Fitting a minibinder to a YhcG N-terminal domain

How can a small helical protein cover a surface where oily, aromatic and charged side chains lie side by side? Burying hydrocarbon is favourable, but polar groups stripped of water need new partners. This is the problem posed by the target, a bacterial YhcG N-terminal domain-containing protein. Every structure and binding effect here comes from computation, not measurement.

Target sequence: MVYLQIKELMENARKQVSVKINNILVQTYWKIGKIIIEDEQKNNERAEYRKKLLKELSKKLTKEYGKGFSRSNLQNMRQFYLKYPICQTLSGKLSWSHYCEILSISDDKERAFYERDTH

Starting binder, 87 residues: MSEKEKIKKRKKKALKRLMKSIKKDNDQLIEFLEEIGLSKEIAYRYLMKNLEEIEKIVLQPIKDEENRKEFKKFIKKLKKEVEKKYQ

Each variant is built on, and compared with, the best design so far. All mutations are in the binder, and target residues are labelled as such.

Q: Binder S21, in helix 1, hydrogen-bonds to target H98, while loop residue P61 rests against target K83, Y84, I102 and S106. Does S21T+P61F leave predicted affinity intact?

A: No, it drops sharply, and no reliable complex emerges. Phenylalanine may be too bulky for the proline's place, though threonine could share the blame.

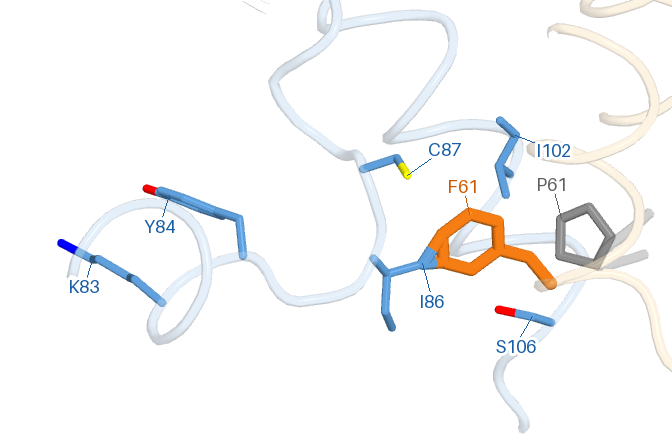
P61F beside target K83, Y84, I102 and S106, with the old side chain gray, the new one orange and target residues blue. In every panel, a dashed line is a polar contact in that particular model; the text follows the consensus of the predictions, so the two can differ.

Q: Imagine a version differing only by I42E+N67H. I42, in helix 2, has no steady target contact, and N67, in helix 3, grazes target I105. How would predicted affinity compare?

A: It is higher, and both mutations are kept. H67 packs on target I105, plausibly because its ring offers more surface. E42 makes no steady contact, but could help indirectly.

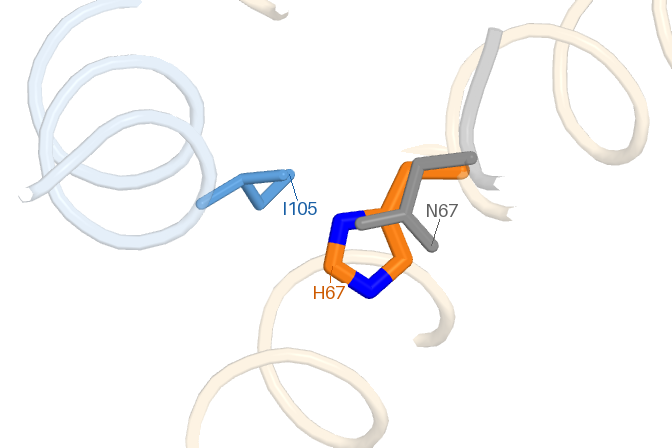
N67H beside target I105.

Q: I22 grazes target H98 and F32 lies against target N12. In helix 2, I57 packs on target Y84, L94 and Y99, and Q60 touches target Y84 and hydrogen-bonds to the target K83 backbone. Does I22L+F32H+I57E+Q60L favour or disfavour binding?

A: It favours predicted binding, and all four carry forward. E57 retains the packing and a backbone bond to target Y84, reaches target L90, and hydrogen-bonds to target S91 and Y99. L22 settles against target H98, while H32 loses its contact and L60 keeps only the packing. Glutamate's hydrocarbon stem and polar tip seem suited to this mixed patch, although its share is not isolated.

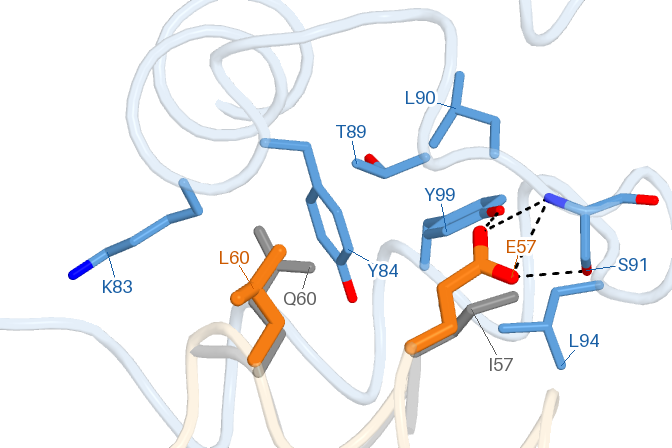
I57E+Q60L among target K83, Y84, L90, S91, L94 and Y99.

Q: A14 touches target I105, E53 grazes target K93, I54 packs on target L94, and loop residue I62 meets target I102 and I105. Does predicted affinity survive A14S+E53D+I54K+I62Y intact?

A: No, it falls steeply, with no dependable binding pose. Three apolar contacts receive polar or charged groups at once, probably making burial costly.

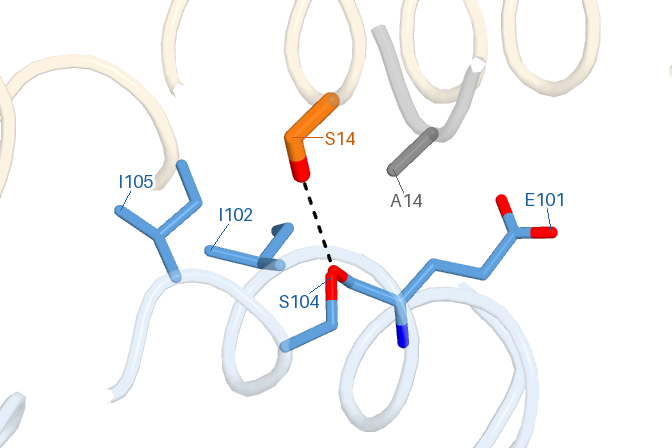
A14S near target E101, I102, S104 and I105.

Q: Picture R10Y+A14R+P61Y. R10 forms salt bridges with target D107 and E115, A14 touches target I105, and P61 sits against target K83, Y84 and I102. Where would predicted affinity stand?

A: Much lower. Y10 loses the salt bridges, R14 pairs with target E101, and Y61 packs on target Y84, Y99 and I102. The binder shifts and E57 loses its hold on target Y84, suggesting that the larger side chains displace it.

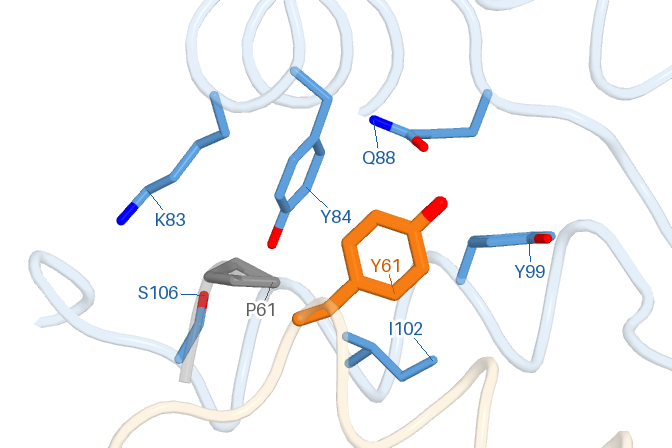
P61Y among target K83, Y84, Y99, I102 and S106.

Q: In the loop, P61 meets target K83, Y84 and I102, and I62 covers target I102 and I105. Is P61L+I62T favourable or unfavourable for binding?

A: Strongly unfavourable in the prediction, which finds no trustworthy pose. Losing proline's rigidity may loosen the loop, while threonine offers the target isoleucines less hydrocarbon.

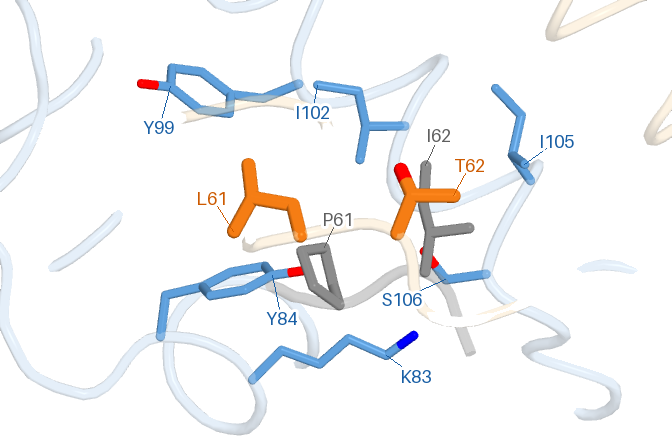
P61L+I62T near target K83, Y84, I102 and I105.

Q: In helix 1, K11 packs on target I105 and hydrogen-bonds to the target D107 backbone, while N26 and L29 have no steady target partner. Does K11Q+N26L+L29K leave predicted affinity intact?

A: It actually increases, and all three are retained. Q11 both packs on target I105 and bonds to its backbone, though R10 loses its salt bridge to target E115. The neutral amide may suit this backbone edge, but L26 and K29, still without steady contacts, could act through the fold.

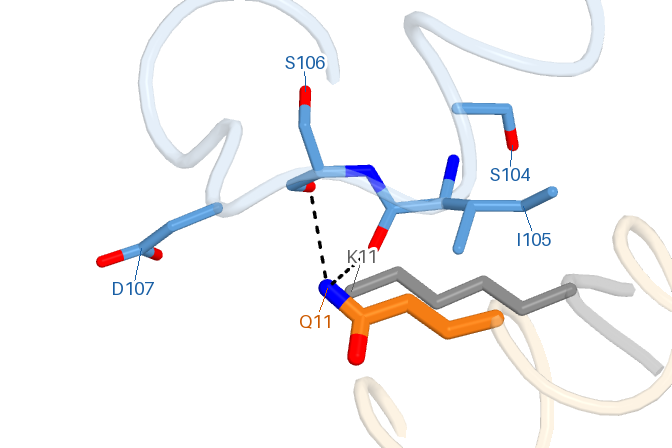
K11Q beside target S104, I105, S106 and D107.

Q: Suppose the only difference is Q11Y+E57F. Q11 holds target I105, and E57 packs on target L90, L94 and Y99 while hydrogen-bonding to target S91 and Y99. How would predicted affinity compare?

A: It is lower. Y11 trades target I105 for a backbone bond to target D107. F57 lies against target Y84 and T89 and cannot supply the carboxylate's hydrogen bonds, a likely cost.

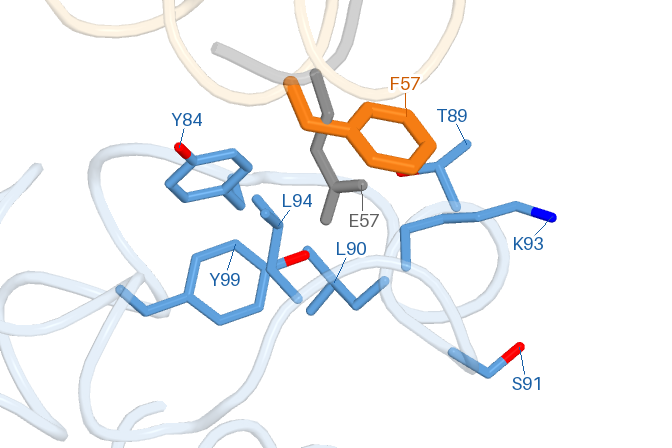
E57F among target Y84, T89, L90, S91, L94 and Y99.

Q: R10 now only brushes target A112, while L22 packs on target H98. Does R10Y+L22Q help or hinder binding?

A: It hinders predicted binding. Y10 merely grazes target S104, Q22 only brushes target L94 and H98, and binder D25 loses its hydrogen bond to that histidine. A looser grip on the ring may be responsible.

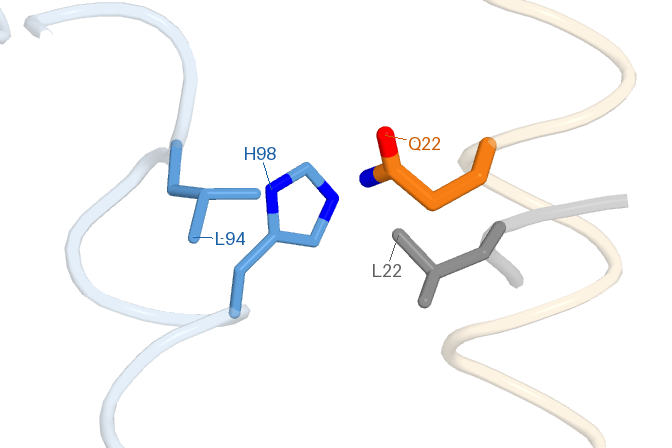
L22Q near target L94 and H98.

Q: D25 hydrogen-bonds to target H98, and P61 rests on target K83, Y84 and I102. Is predicted affinity intact after D25M+P61R?

A: No, it drops. M25 replaces the hydrogen bond with packing, and R61 gains bonds to target Q88 and S106. However, the binder moves, separating V58 from target I102 and breaking the backbone bond from E57 to target Y84. The new contacts apparently fail to repay the losses.

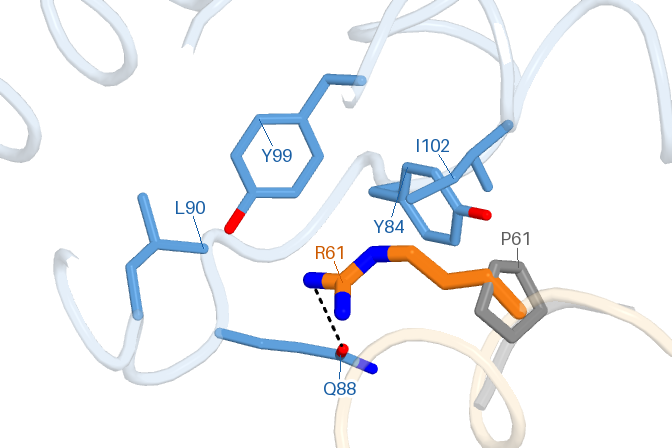
P61R near target Y84, Q88, Y99 and I102, with the old binder overlaid on the new pose.

Q: Consider R10K+R17Y+E57V+P61S. R10 brushes target A112, R17 forms a salt bridge with target E101, E57 bonds to target S91 and Y99, and P61 meets target K83, Y84 and I102. How would predicted affinity compare?

A: It is far lower. Y17 forfeits the salt bridge, V57 the side-chain hydrogen bonds, and S61 the packing on target K83 and I102. These losses probably outweigh a bond from S61 to target S106 and a bridge from K10 to target E115, which also puts the lysine near positive target R111.

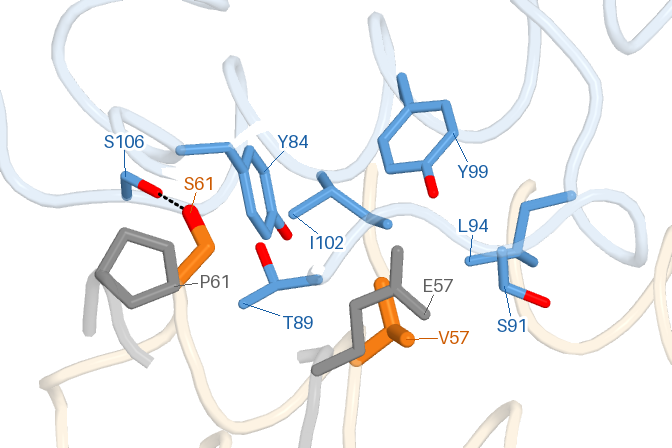
E57V+P61S among target Y84, S91, Y99, I102 and S106.

Q: A14 and I62 touch target I105, and V58 touches target I102. Does A14S+V58I+I62H favour or disfavour binding?

A: It strongly disfavours predicted binding. Yet S14 adds hydrogen bonds to target E101 and S104, I58 still meets target I102, and H62 touches target I102, I105 and S106. The contacts do not explain the drop, though burying polar groups may contribute.

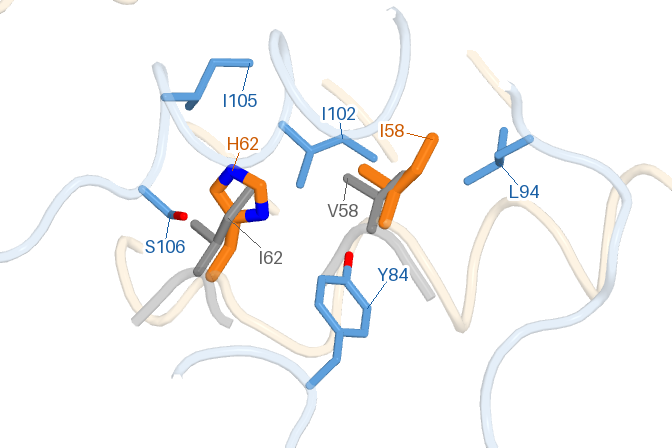
I62H+V58I near target I102, I105 and S106.

Q: Q11 packs on and bonds to target I105, while L18 lies against target H98 and E101. Does Q11N+L18F preserve predicted affinity?

A: No, it declines. N11 keeps the same contacts and F18 also reaches target I102 and I105, but binder R17 loses target E101 and binder S21 loses target H98. The larger ring may crowd out these polar pairings.

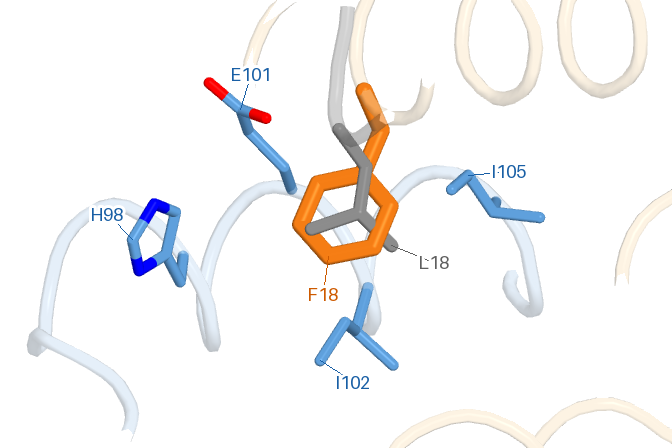
L18F among target H98, E101, I102 and I105.

Q: Imagine R17K+P61N, where R17 pairs with target E101 and P61 packs on target K83, Y84 and I102. What becomes of predicted affinity?

A: It is much lower. K17 still touches target E101, but without a salt bridge. N61 hydrogen-bonds to target Y84, while binder E57 and L60 lose their contacts with that tyrosine. Both arginine's reach and proline's shape may matter.

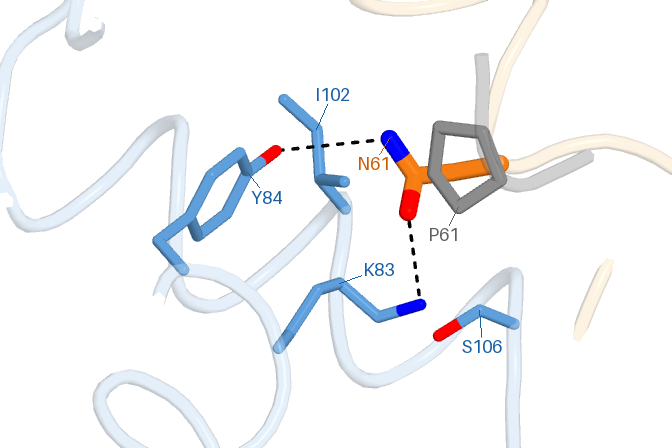
P61N near target K83, Y84, I102 and S106, with the old binder overlaid on the new pose.

Q: N50 touches target K93, I54 target K93 and L94, L60 target Y84, and P61 target K83, Y84 and I102. Is N50G+I54Y+L60F+P61L good or bad for binding?

A: Very bad, by prediction. G50 and Y54 lose target K93, although F60 adds target P85 and Q88 and L61 keeps the proline's partners. Glycine may weaken helix 2, and leucine may leave the loop too flexible.

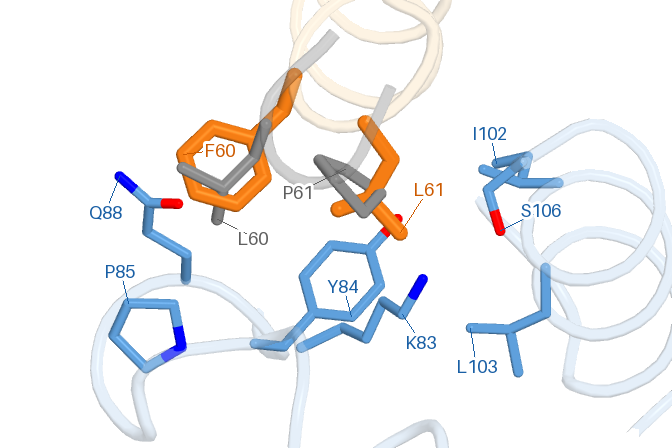
P61L+L60F near target K83, Y84, P85, Q88 and I102.

Q: E35, in helix 1, has no steady target contact, and E53, in helix 2, grazes target S91 and K93. Does E35K+E53S leave predicted affinity intact?

A: It rises, and both mutations are kept. K35 just brushes target E8, and S53 has no steady partner. A positive charge near that glutamate may help, but such faint contacts leave the cause uncertain.

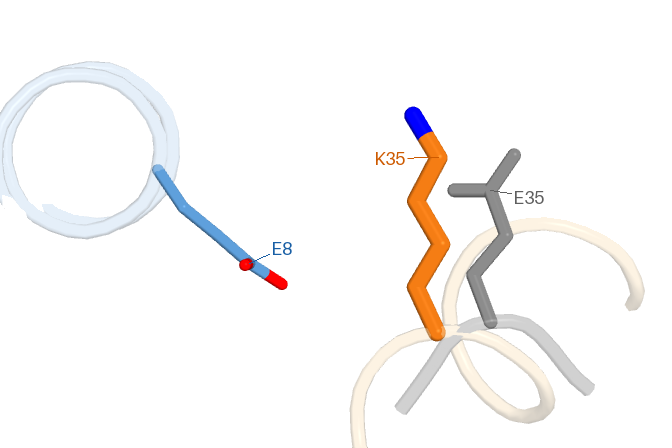
E35K near target E8.

This last variant is the best overall, with a confidently modelled interface and predicted binding far better than at the start. It combines I42E+N67H, I22L+F32H+I57E+Q60L, K11Q+N26L+L29K and E35K+E53S.

Final binder: MSEKEKIKKRQKKALKRLMKSLKKDLDQKIEHLEKIGLSKEEAYRYLMKNLESIEKEVLLPIKDEEHRKEFKKFIKKLKKEVEKKYQ

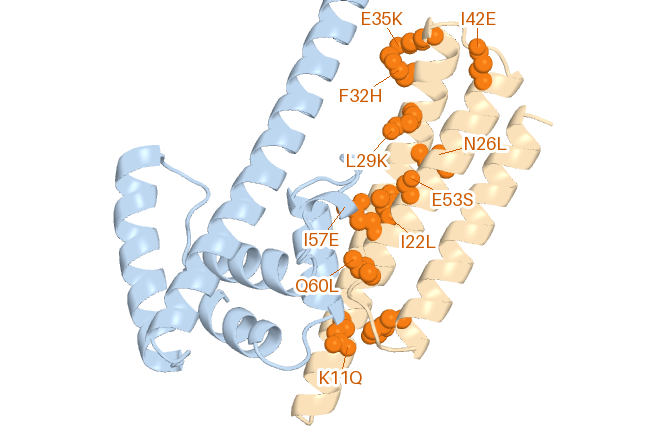
The final complex, with the target pale blue, the binder pale orange and side chains changed from the start as orange spheres.

What does this target want? Mutations always came in groups, so preferences at single positions are inferences. The predictions favour aliphatic binder residues against its apolar surface: I54 on target L94, V58 and I62 on target I102, and L15 and I62, joined by the ring of H67, on target I105. Around these they favour matched polar groups: E57 for target S91 and Y99, R17 for target E101, and Q11 for the backbone near target I105. Binder R10 pairs with target E115 again in the final model. Target H98 is served by packing from binder L18 and L22 and hydrogen bonds from binder S21 and D25.

The predictions also favour keeping binder P61 against target Y84 and I102, and A14 small and apolar, since every variant replacing either fared worse. They argue against polar groups at binder position 62, aromatic bulk at 18 or 54, and giving up the carboxylate at 57 or the arginine at 17. An added contact appears to be worth little if it disturbs those already in place.